# Reshaping a minibinder for an Aliidiomarina protein

The target is a bacteriophage CI repressor N-terminal domain-containing protein from Aliidiomarina.

Target sequence: MANSKKFSLTLADVLQRAAQASGKSQDADLGRWLGVSKSSMNNWKVRGTIPYKSVVPALVEHRVSLDWFFAPDVAFRRPTIDYDKILAAGPSGIAEKLSDIPSIVEHLTHVLQERGALVNERNLNYLYAVYTAVHDASERERAIHGLATVLADDEGMA

Starting minibinder: MEFISEEELEEKFDKLIDENPDFTTEEFIEEMKAIFSTYSDLPPVSVPLFFRMYVRFILRKQQ

The two are predicted to dock like this:
């Protein structure tokens, strides 16, 4: 279809949406809202890096939708948790899930390789977090491939 | 009866990796499962932790 555009997020996008969510217009007030120093904000602007470690906790504390903040044009499905299945599984159900992990690691490794991202602990753990959060297989595959592309682009910013 | 924190469990898995560089993936998985079976109540994060430790084992084995 027409939308072959990769997911992209810039520091300017992040700061603009933080300003929108907080209602703050000045960097000092925005830094206070994010829980960061002025020098940290200046460093981010100089490097052009997205400070996920600072931004994510601040959004959670202020109860700002992460879906809106990071990908406002994407319609997300909230995972359905089947508590009856989880409770019925017990220790034997966990053993079955553990047996699936080697094949999941192999699959996620191939996704990283296909998209040109590094195969390392960080990237595999990021993909796994998405893998477990998305129930629908089609949406799950789309999400892990999208994240792998972002991870590959991030590594190119040397 | 016996409770274990995620941190303590991760320490046990790190020790398992360090002491057994020649384990096959199957041997490593079996030993991780054996450690899980030692405790009456597993932490809710056991599956994500298992994933992390398996990845760590596999990547170290490639070096």
């Amino acid at each position: 279809m027409a939308n072959s555009k990769k997911f992209s997020l810039t520091l300017a996008d992040v700061l603009q949406r933080a300003a929108q969510a907080s209602g703050k217009s000045q960097d000092a007030d925005l830094g206070r809202w994010l829980g960061v120093s002025k020098s940290s904000m200046n460093n981010w602007k100089v490097r052009g890096t997205i400070p996920y470690k600072s931004v994510v906790p601040a959004l959670v504390e202020h109860r700002v939708s992460l879906d809106w903040f990071f990908a406002p044009d994407v319609a997300f499905r909230r995972p359905t948790i089947d508590y009856d299945k989880i409770l019925a599984a017990g220790p034997s159900g966990i053993a079955e899930k553990l047996s699936d992990i080697p094949s999941i690691v192999e699959h996620l490794t191939h996704v990283l390789q296909e998209r040109g991202a590094l195969v390392n602990e960080r990237n595999l753990n990021y993909l796994y977090a998405v893998y477990t959060a998305v129930h629908d297989a089609s949406e799950r595959e789309r999400a892990i491939h999208g994240l792998a592309t972002v991870l590959a682009d991030d590594e190119g910013m040397a | 009866m016996e409770f274990i924190s995620e941190e303590e469990l991760e320490e046990k898995f790190d020790k398992l990796i360090d002491e057994n560089p020649d384990f096959t993936t199957e041997e490593f998985i079996e030993e991780m499962k054996a450690i899980f079976s030692t405790y009456s109540d597993l932490p809710p994060v056991s599956v994500p932790l298992f994933f992390r430790m398996y990845v760590r084992f596999i990547l170290r084995k490639q070096q």

Every structure and outcome here was computed, and none comes from a binding measurement.

## Step 1: Arg52

The starting binder served as the reference, the best design so far. The first mutation put lysine in place of its Arg52, which rested against target Asn125. Expected affinity was essentially unchanged, so the reference stayed. Lysine only grazed target Glu121 and Asn125, but its similar charge and flexibility may have made it an adequate substitute.

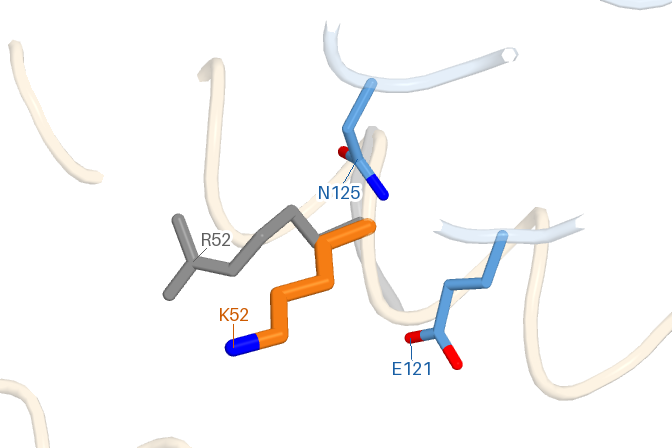
Lysine in place of Arg52 near target Glu121 and Asn125, with the old side chain gray, the new one orange and target residues blue. Throughout, dashed lines are the polar contacts of just the one model drawn; the text goes by what most predictions agree on, which may be fewer bonds.

## Step 2: Arg52

Next came tyrosine in place of the same arginine beside target Asn125. This binder was less likely to bind, by the model, and was dropped. Tyrosine brushed target Glu121 and Asn125 much as lysine had, suggesting that a flexible, positive side chain suited this polar, acidic spot better than a neutral ring.

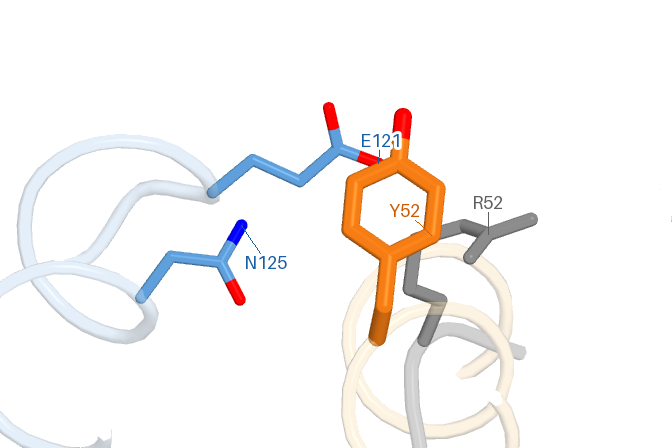
Tyrosine in place of Arg52, with target Glu121 and Asn125.

## Step 3: Tyr54 and Leu59

The binder's third helix received histidine in place of Tyr54 and phenylalanine in place of Leu59. Tyr54 had covered target Ile101, Pro102 and Val105, while Leu59 met Asn120 and Glu121. The pair was expected to reduce affinity and was discarded. Histidine lost target Pro102, whereas phenylalanine added Val119 and Leu124. Neither mutation could be blamed separately.

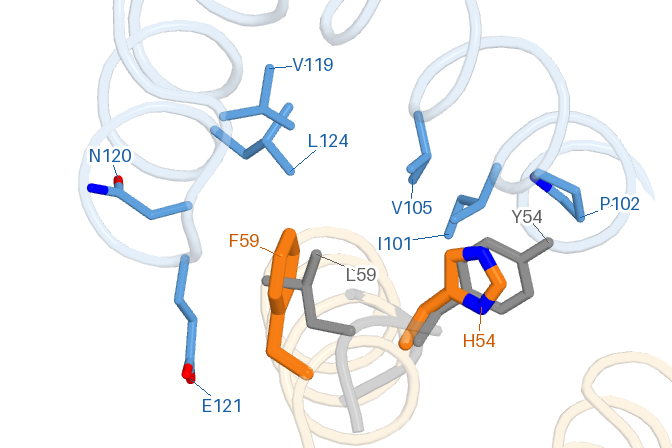
Histidine in place of Tyr54 and phenylalanine in place of Leu59, with target Ile101, Pro102, Val105 and Val119 to Glu121.

## Step 4: Lys33, Phe36, Phe50 and Arg56

This step put leucine in place of Lys33, tryptophan in place of Phe36, serine in place of Phe50 and asparagine in place of Arg56. The first three old residues all touched target Leu98, and Phe50 also reached Ile101. Lys33 hydrogen-bonded to target Ser99, and Arg56 formed a salt bridge with Glu121.

The variant was far less likely to bind, by the model, and was set aside. It could not be placed reliably on the target, perhaps because polar links and hydrophobic packing were disturbed together.

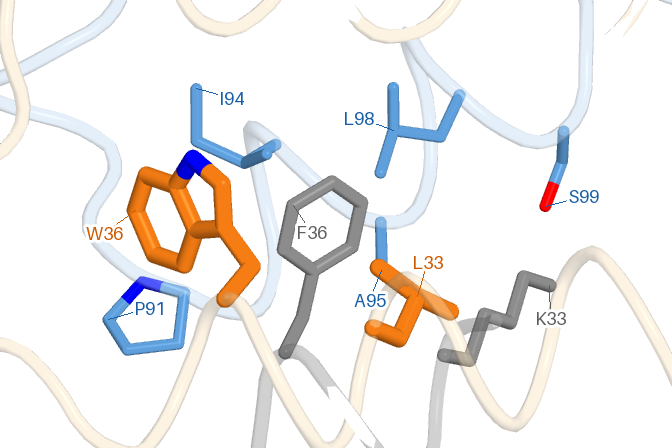
Leucine in place of Lys33 and tryptophan in place of Phe36, near target Ile94, Ala95, Leu98 and Ser99.

## Step 5: Phe3 and Leu59

Tyrosine in place of Phe3, a loop residue without lasting target contact, accompanied phenylalanine in place of Leu59, next to target Asn120 and Glu121. Predicted affinity held level and the reference stood. Tyr3 stayed off the interface, while Phe59 again added target Val119 and Leu124, so the larger ring seemed tolerated.

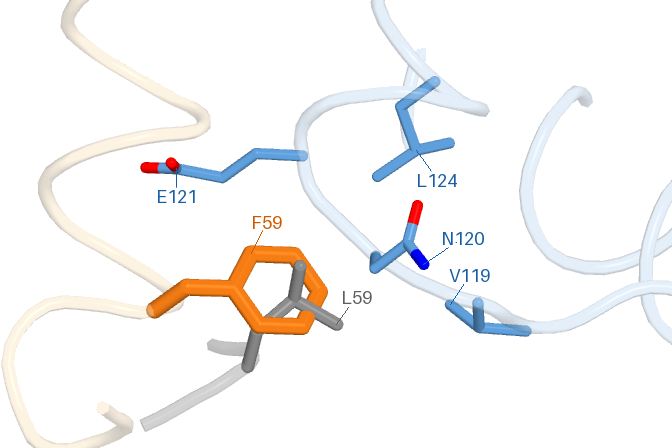
Phenylalanine in place of Leu59, with target Val119, Asn120, Glu121 and Leu124.

## Step 6: Phe36

In the second helix, proline went in place of Phe36, which leaned on target Leu98. By the model, binding was about as likely as before, and the mutation was not kept. Proline made no stable target contact, and binder Phe50 lost target Ile101. The ring at 36 appeared dispensable.

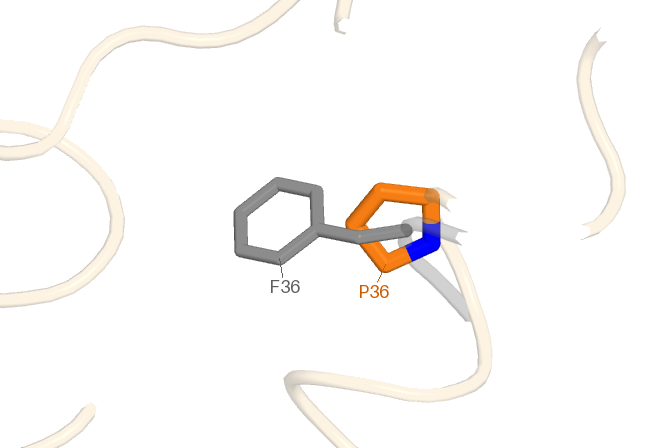
Proline in place of Phe36, with the old binder overlaid on the new pose.

## Step 7: Val55 and Arg56

Isoleucine went in place of Val55, which touched target Val105, Glu121 and Leu124, and glutamate in place of Arg56, the salt-bridge partner of Glu121. Together they were expected to reduce affinity sharply, and both were abandoned. No trustworthy bound arrangement emerged. Repulsion between the glutamates was a plausible cause, though crowding by isoleucine could have contributed.

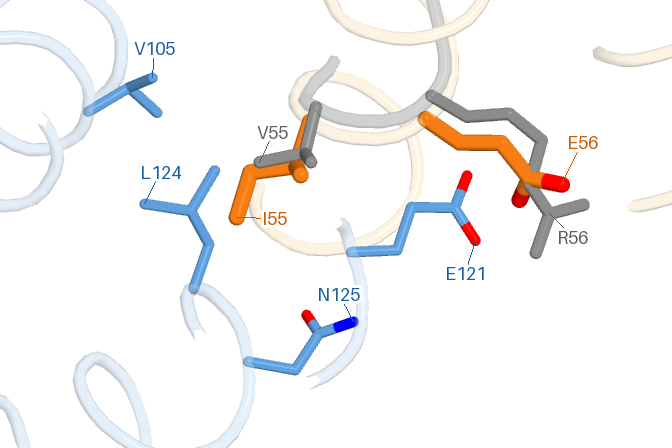
Isoleucine in place of Val55 and glutamate in place of Arg56, overlaid on the earlier pose near target Val105, Glu121 and Leu124.

## Step 8: Ile29 and Tyr54

Proline in place of Ile29 was paired with histidine in place of Tyr54. Both old residues touched target Pro102, and Tyr54 also met Ile101 and Val105. Expected affinity barely moved, leaving the reference unchanged. Pro29 kept target Pro102, His54 kept Pro102 and Val105, and binder Phe51 lost target Asn125. The contacts did not explain why histidine fared differently here than in step 3.

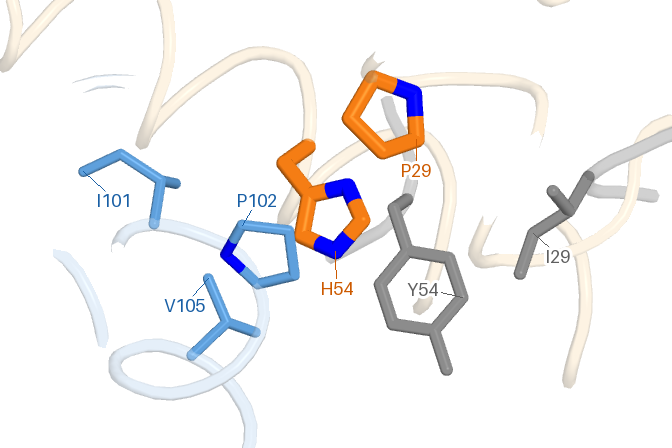
Proline in place of Ile29 and histidine in place of Tyr54, with target Ile101, Pro102 and Val105.

## Step 9: Phe36

Alanine was tried in place of Phe36, the ring against target Leu98. This mutation was expected to enhance affinity, and the variant became the reference.

Alanine only skimmed target Ile94 and Leu98, but other contacts changed. Binder Met32 gained target Leu98, Pro48 gained Tyr128 and Arg52 gained Glu121, while Phe50 lost Ile101 and Val55 lost Val105. Removing bulk may have let the binder settle better, with alanine supporting the helix in a way proline could not.

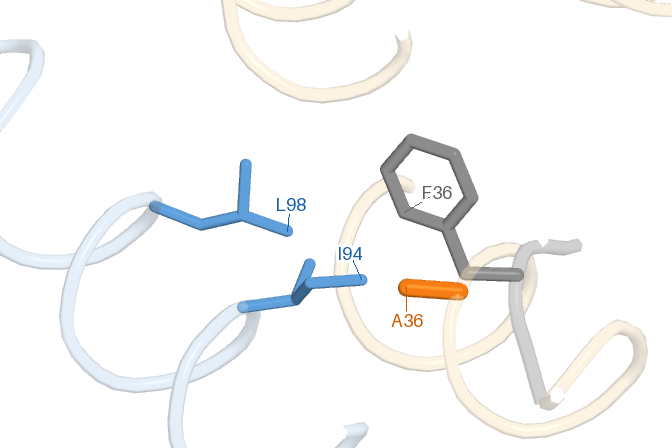
Alanine in place of Phe36, with target Ile94 and Leu98.

## Step 10: Val47, Arg52, Tyr54 and Leu59

The third helix took alanine in place of Val47, asparagine in place of Arg52, alanine in place of Tyr54 and threonine in place of Leu59. On the target, Val47 had touched Lys97; Arg52, Glu121 and Asn125; Tyr54, Ile101, Pro102 and Val105; and Leu59, Asn120 and Glu121.

Binding became much less likely, by the model, so the reference stayed. The complex had no dependable geometry, possibly because shrinking all these side chains removed too much packing surface.

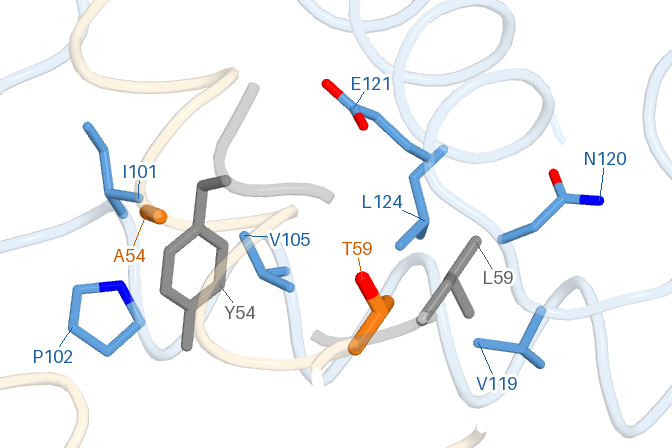
Alanine in place of Tyr54 and threonine in place of Leu59, near target Ile101, Pro102, Val105, Asn120 and Glu121.

## Step 11: Val47 and Leu59

Leucine in place of Val47, beside target Lys97, joined phenylalanine in place of Leu59, beside Asn120 and Glu121. The result was more likely to bind, by the model, and became the reference.

Leu47 kept target Lys97, and Phe59 added Val119 and Leu124. Binder Met32 lost target Leu98, while Arg52 and Arg56 stopped packing against Glu121. Larger hydrophobic groups at both ends of the helix may have improved the fit, though Phe59 had brought no gain in its earlier pairings.

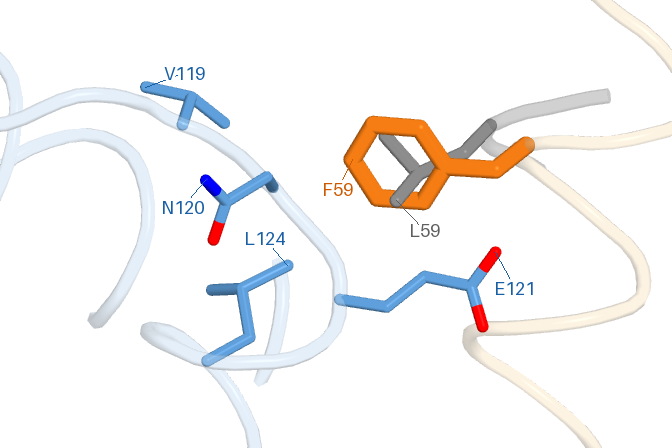
Phenylalanine in place of Leu59, beside target Val119, Asn120, Glu121 and Leu124.

## Step 12: Lys33 and Arg52

Valine went in place of Lys33, which touched target Leu98 and hydrogen-bonded to Ser99, and phenylalanine in place of Arg52, against Asn125. Expected to reduce affinity, the pair was left behind. Val33 met target Ala95 and Leu98 without the hydrogen bond, and Phe52 kept Asn125. Either the lost bond or another neutral ring at 52 could have been responsible.

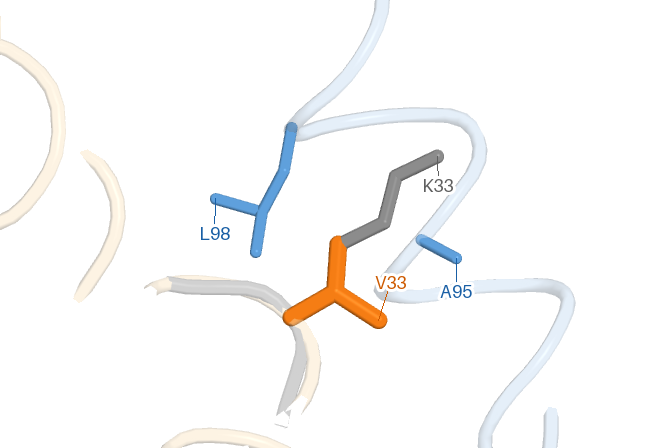
Valine in place of Lys33 near target Ala95 and Leu98, with the old binder overlaid on the new pose.

## Step 13: Ser37

Arginine was put in place of Ser37, a second-helix residue with no persistent target contact. The change was expected to leave affinity about the same and was not retained. Arginine found no steady partner either, which probably explained the flat result.

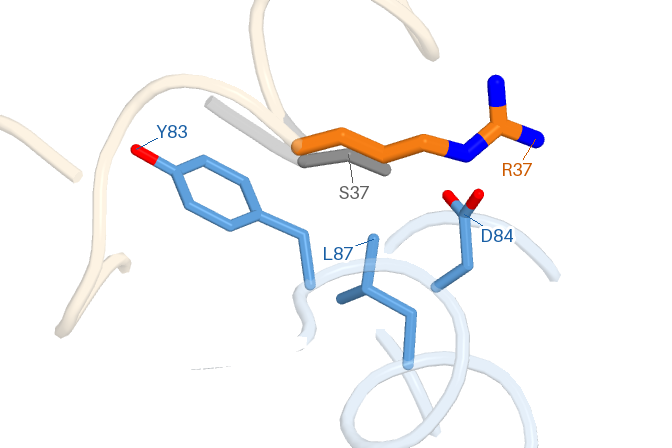
Arginine in place of Ser37 near target Tyr83, Asp84 and Leu87, with the old binder overlaid on the new pose.

## Step 14: Phe51 and Tyr54

This step put tyrosine in place of Phe51 and glycine in place of Tyr54. Phe51 had nestled among target Ile101, Val105, Leu108, Leu124, Asn125 and Tyr128, with Tyr54 over Ile101, Pro102 and Val105. The variant was roughly as likely to bind, by the model, and the reference remained.

The binder shifted, however. Tyr51 met target Ile101, Tyr128 and Thr132, Gly54 hardly reached Ile101, and Val55 lost Glu121. Binder Thr25 picked up target Pro102, and Ile29 and Met32 picked up Ile101, which may have compensated.

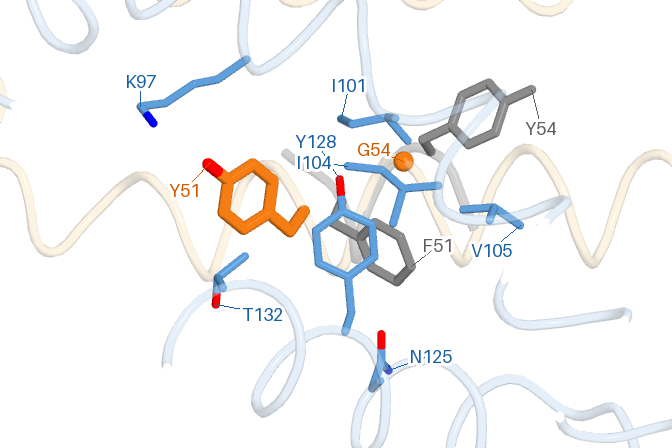
Tyrosine in place of Phe51 and glycine in place of Tyr54, with target Ile101, Val105, Tyr128 and Thr132.

## Step 15: Leu47 and Phe50

Methionine went in place of Leu47, against target Lys97, and histidine in place of Phe50, against Leu98. No real change in affinity was expected, and neither was adopted. Met47 spread across target Ile94, Lys97, Leu98 and Ile101, while His50 kept Leu98 and binder Met32 regained it. The wider packing may have offset histidine's greater polarity.

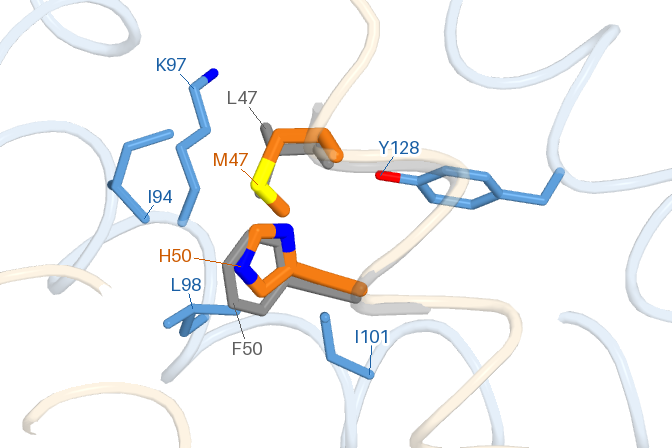
Methionine in place of Leu47 and histidine in place of Phe50, with target Ile94, Lys97, Leu98 and Ile101.

## Step 16: Ser37 and Pro43

Leucine was placed at two sites, in place of Ser37, which lacked a steady partner, and in place of loop residue Pro43, which grazed target Ile94. By the model, the likelihood of binding stayed similar, so the reference held. Leu43 settled against target Ile94 and Leu37 brushed Pro91, apparently too little extra contact to matter.

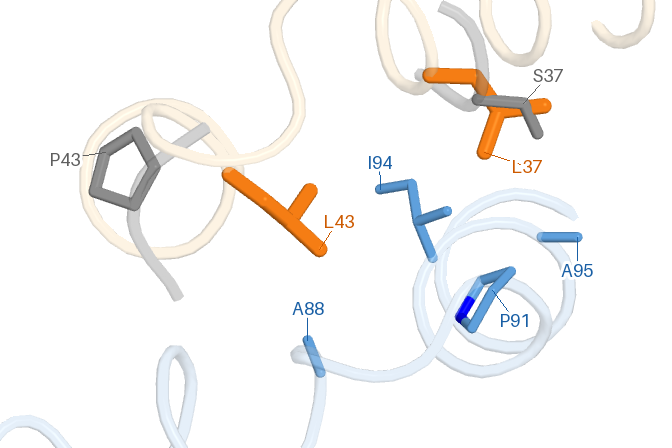
Leucine in place of both Ser37 and Pro43, near target Pro91, Ile94 and Ala95.

## Step 17: Glu2, Ser37, Ser40 and Pro44

This step combined leucine in place of Glu2, arginine in place of Ser37, proline in place of Ser40 and glutamate in place of Pro44. Of the old residues, Pro44 lightly touched target Ile94 and the rest had no lasting contact. The set was expected to enhance affinity and became the reference.

Glu44 formed a salt bridge with target Lys97, Arg37 met Ala95 and Pro40 met Pro91, while Leu2 remained unengaged. Binder Ala36 and Phe50 now packed against target Ile94. Charge pairing and broader coverage plausibly helped, but no mutation could claim the credit, and Arg37 alone had made little difference.

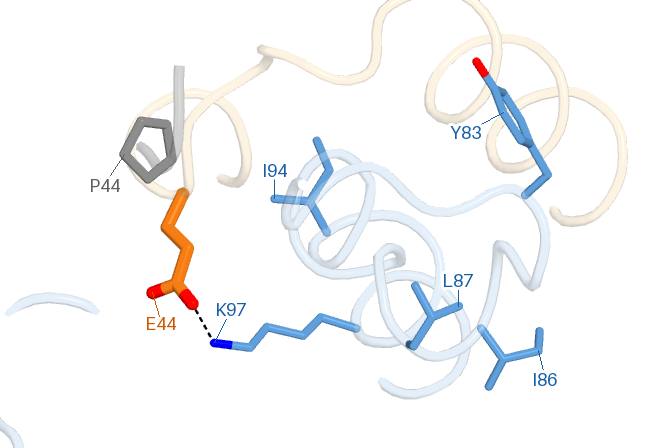
Glutamate in place of Pro44, with target Leu87, Ile94 and Lys97.

## What this target wants

The best design came from step 17 and carried Leu2, Ala36, Arg37, Pro40, Glu44, Leu47 and Phe59. By the model, it was far more likely to bind than the starting binder, with a confidently predicted interface.

Final sequence: MLFISEEELEEKFDKLIDENPDFTTEEFIEEMKAIARTYPDLPEVSLPLFFRMYVRFIFRKQQ

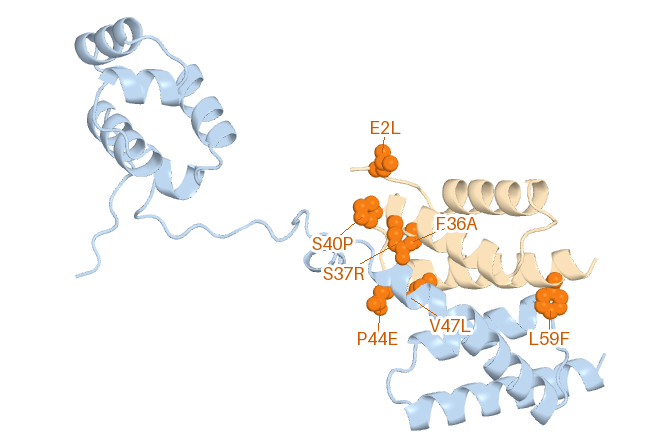
The final complex, with the target pale blue, the binder pale orange and side chains that differ from the start as orange spheres.

The predictions favored a largely hydrophobic face on the binder's third helix. Leu47 and Phe50 covered the target's Ile94, Lys97 and Leu98 patch, and Phe51 sat among Ile101, Val105, Leu108, Leu124 and Tyr128. Binder Tyr54, Val55 and Phe59 extended that face from target Pro102 to Val119 and Leu124. Positions 50, 51 and 54 tolerated some substitutions, so these exact rings were not essential.

The clearest single preference was small, helix-friendly alanine at binder position 36. Around the edges, the predictions favored a flexible positive residue at 52 and, on evidence from combined mutations only, lysine at 33 for target Ser99, glutamate at 44 for target Lys97 and arginine at 56 near target Glu121. They argued against aromatic rings at 52, against isoleucine at 55 combined with an acid at 56, and against shrinking several third-helix contact residues at once.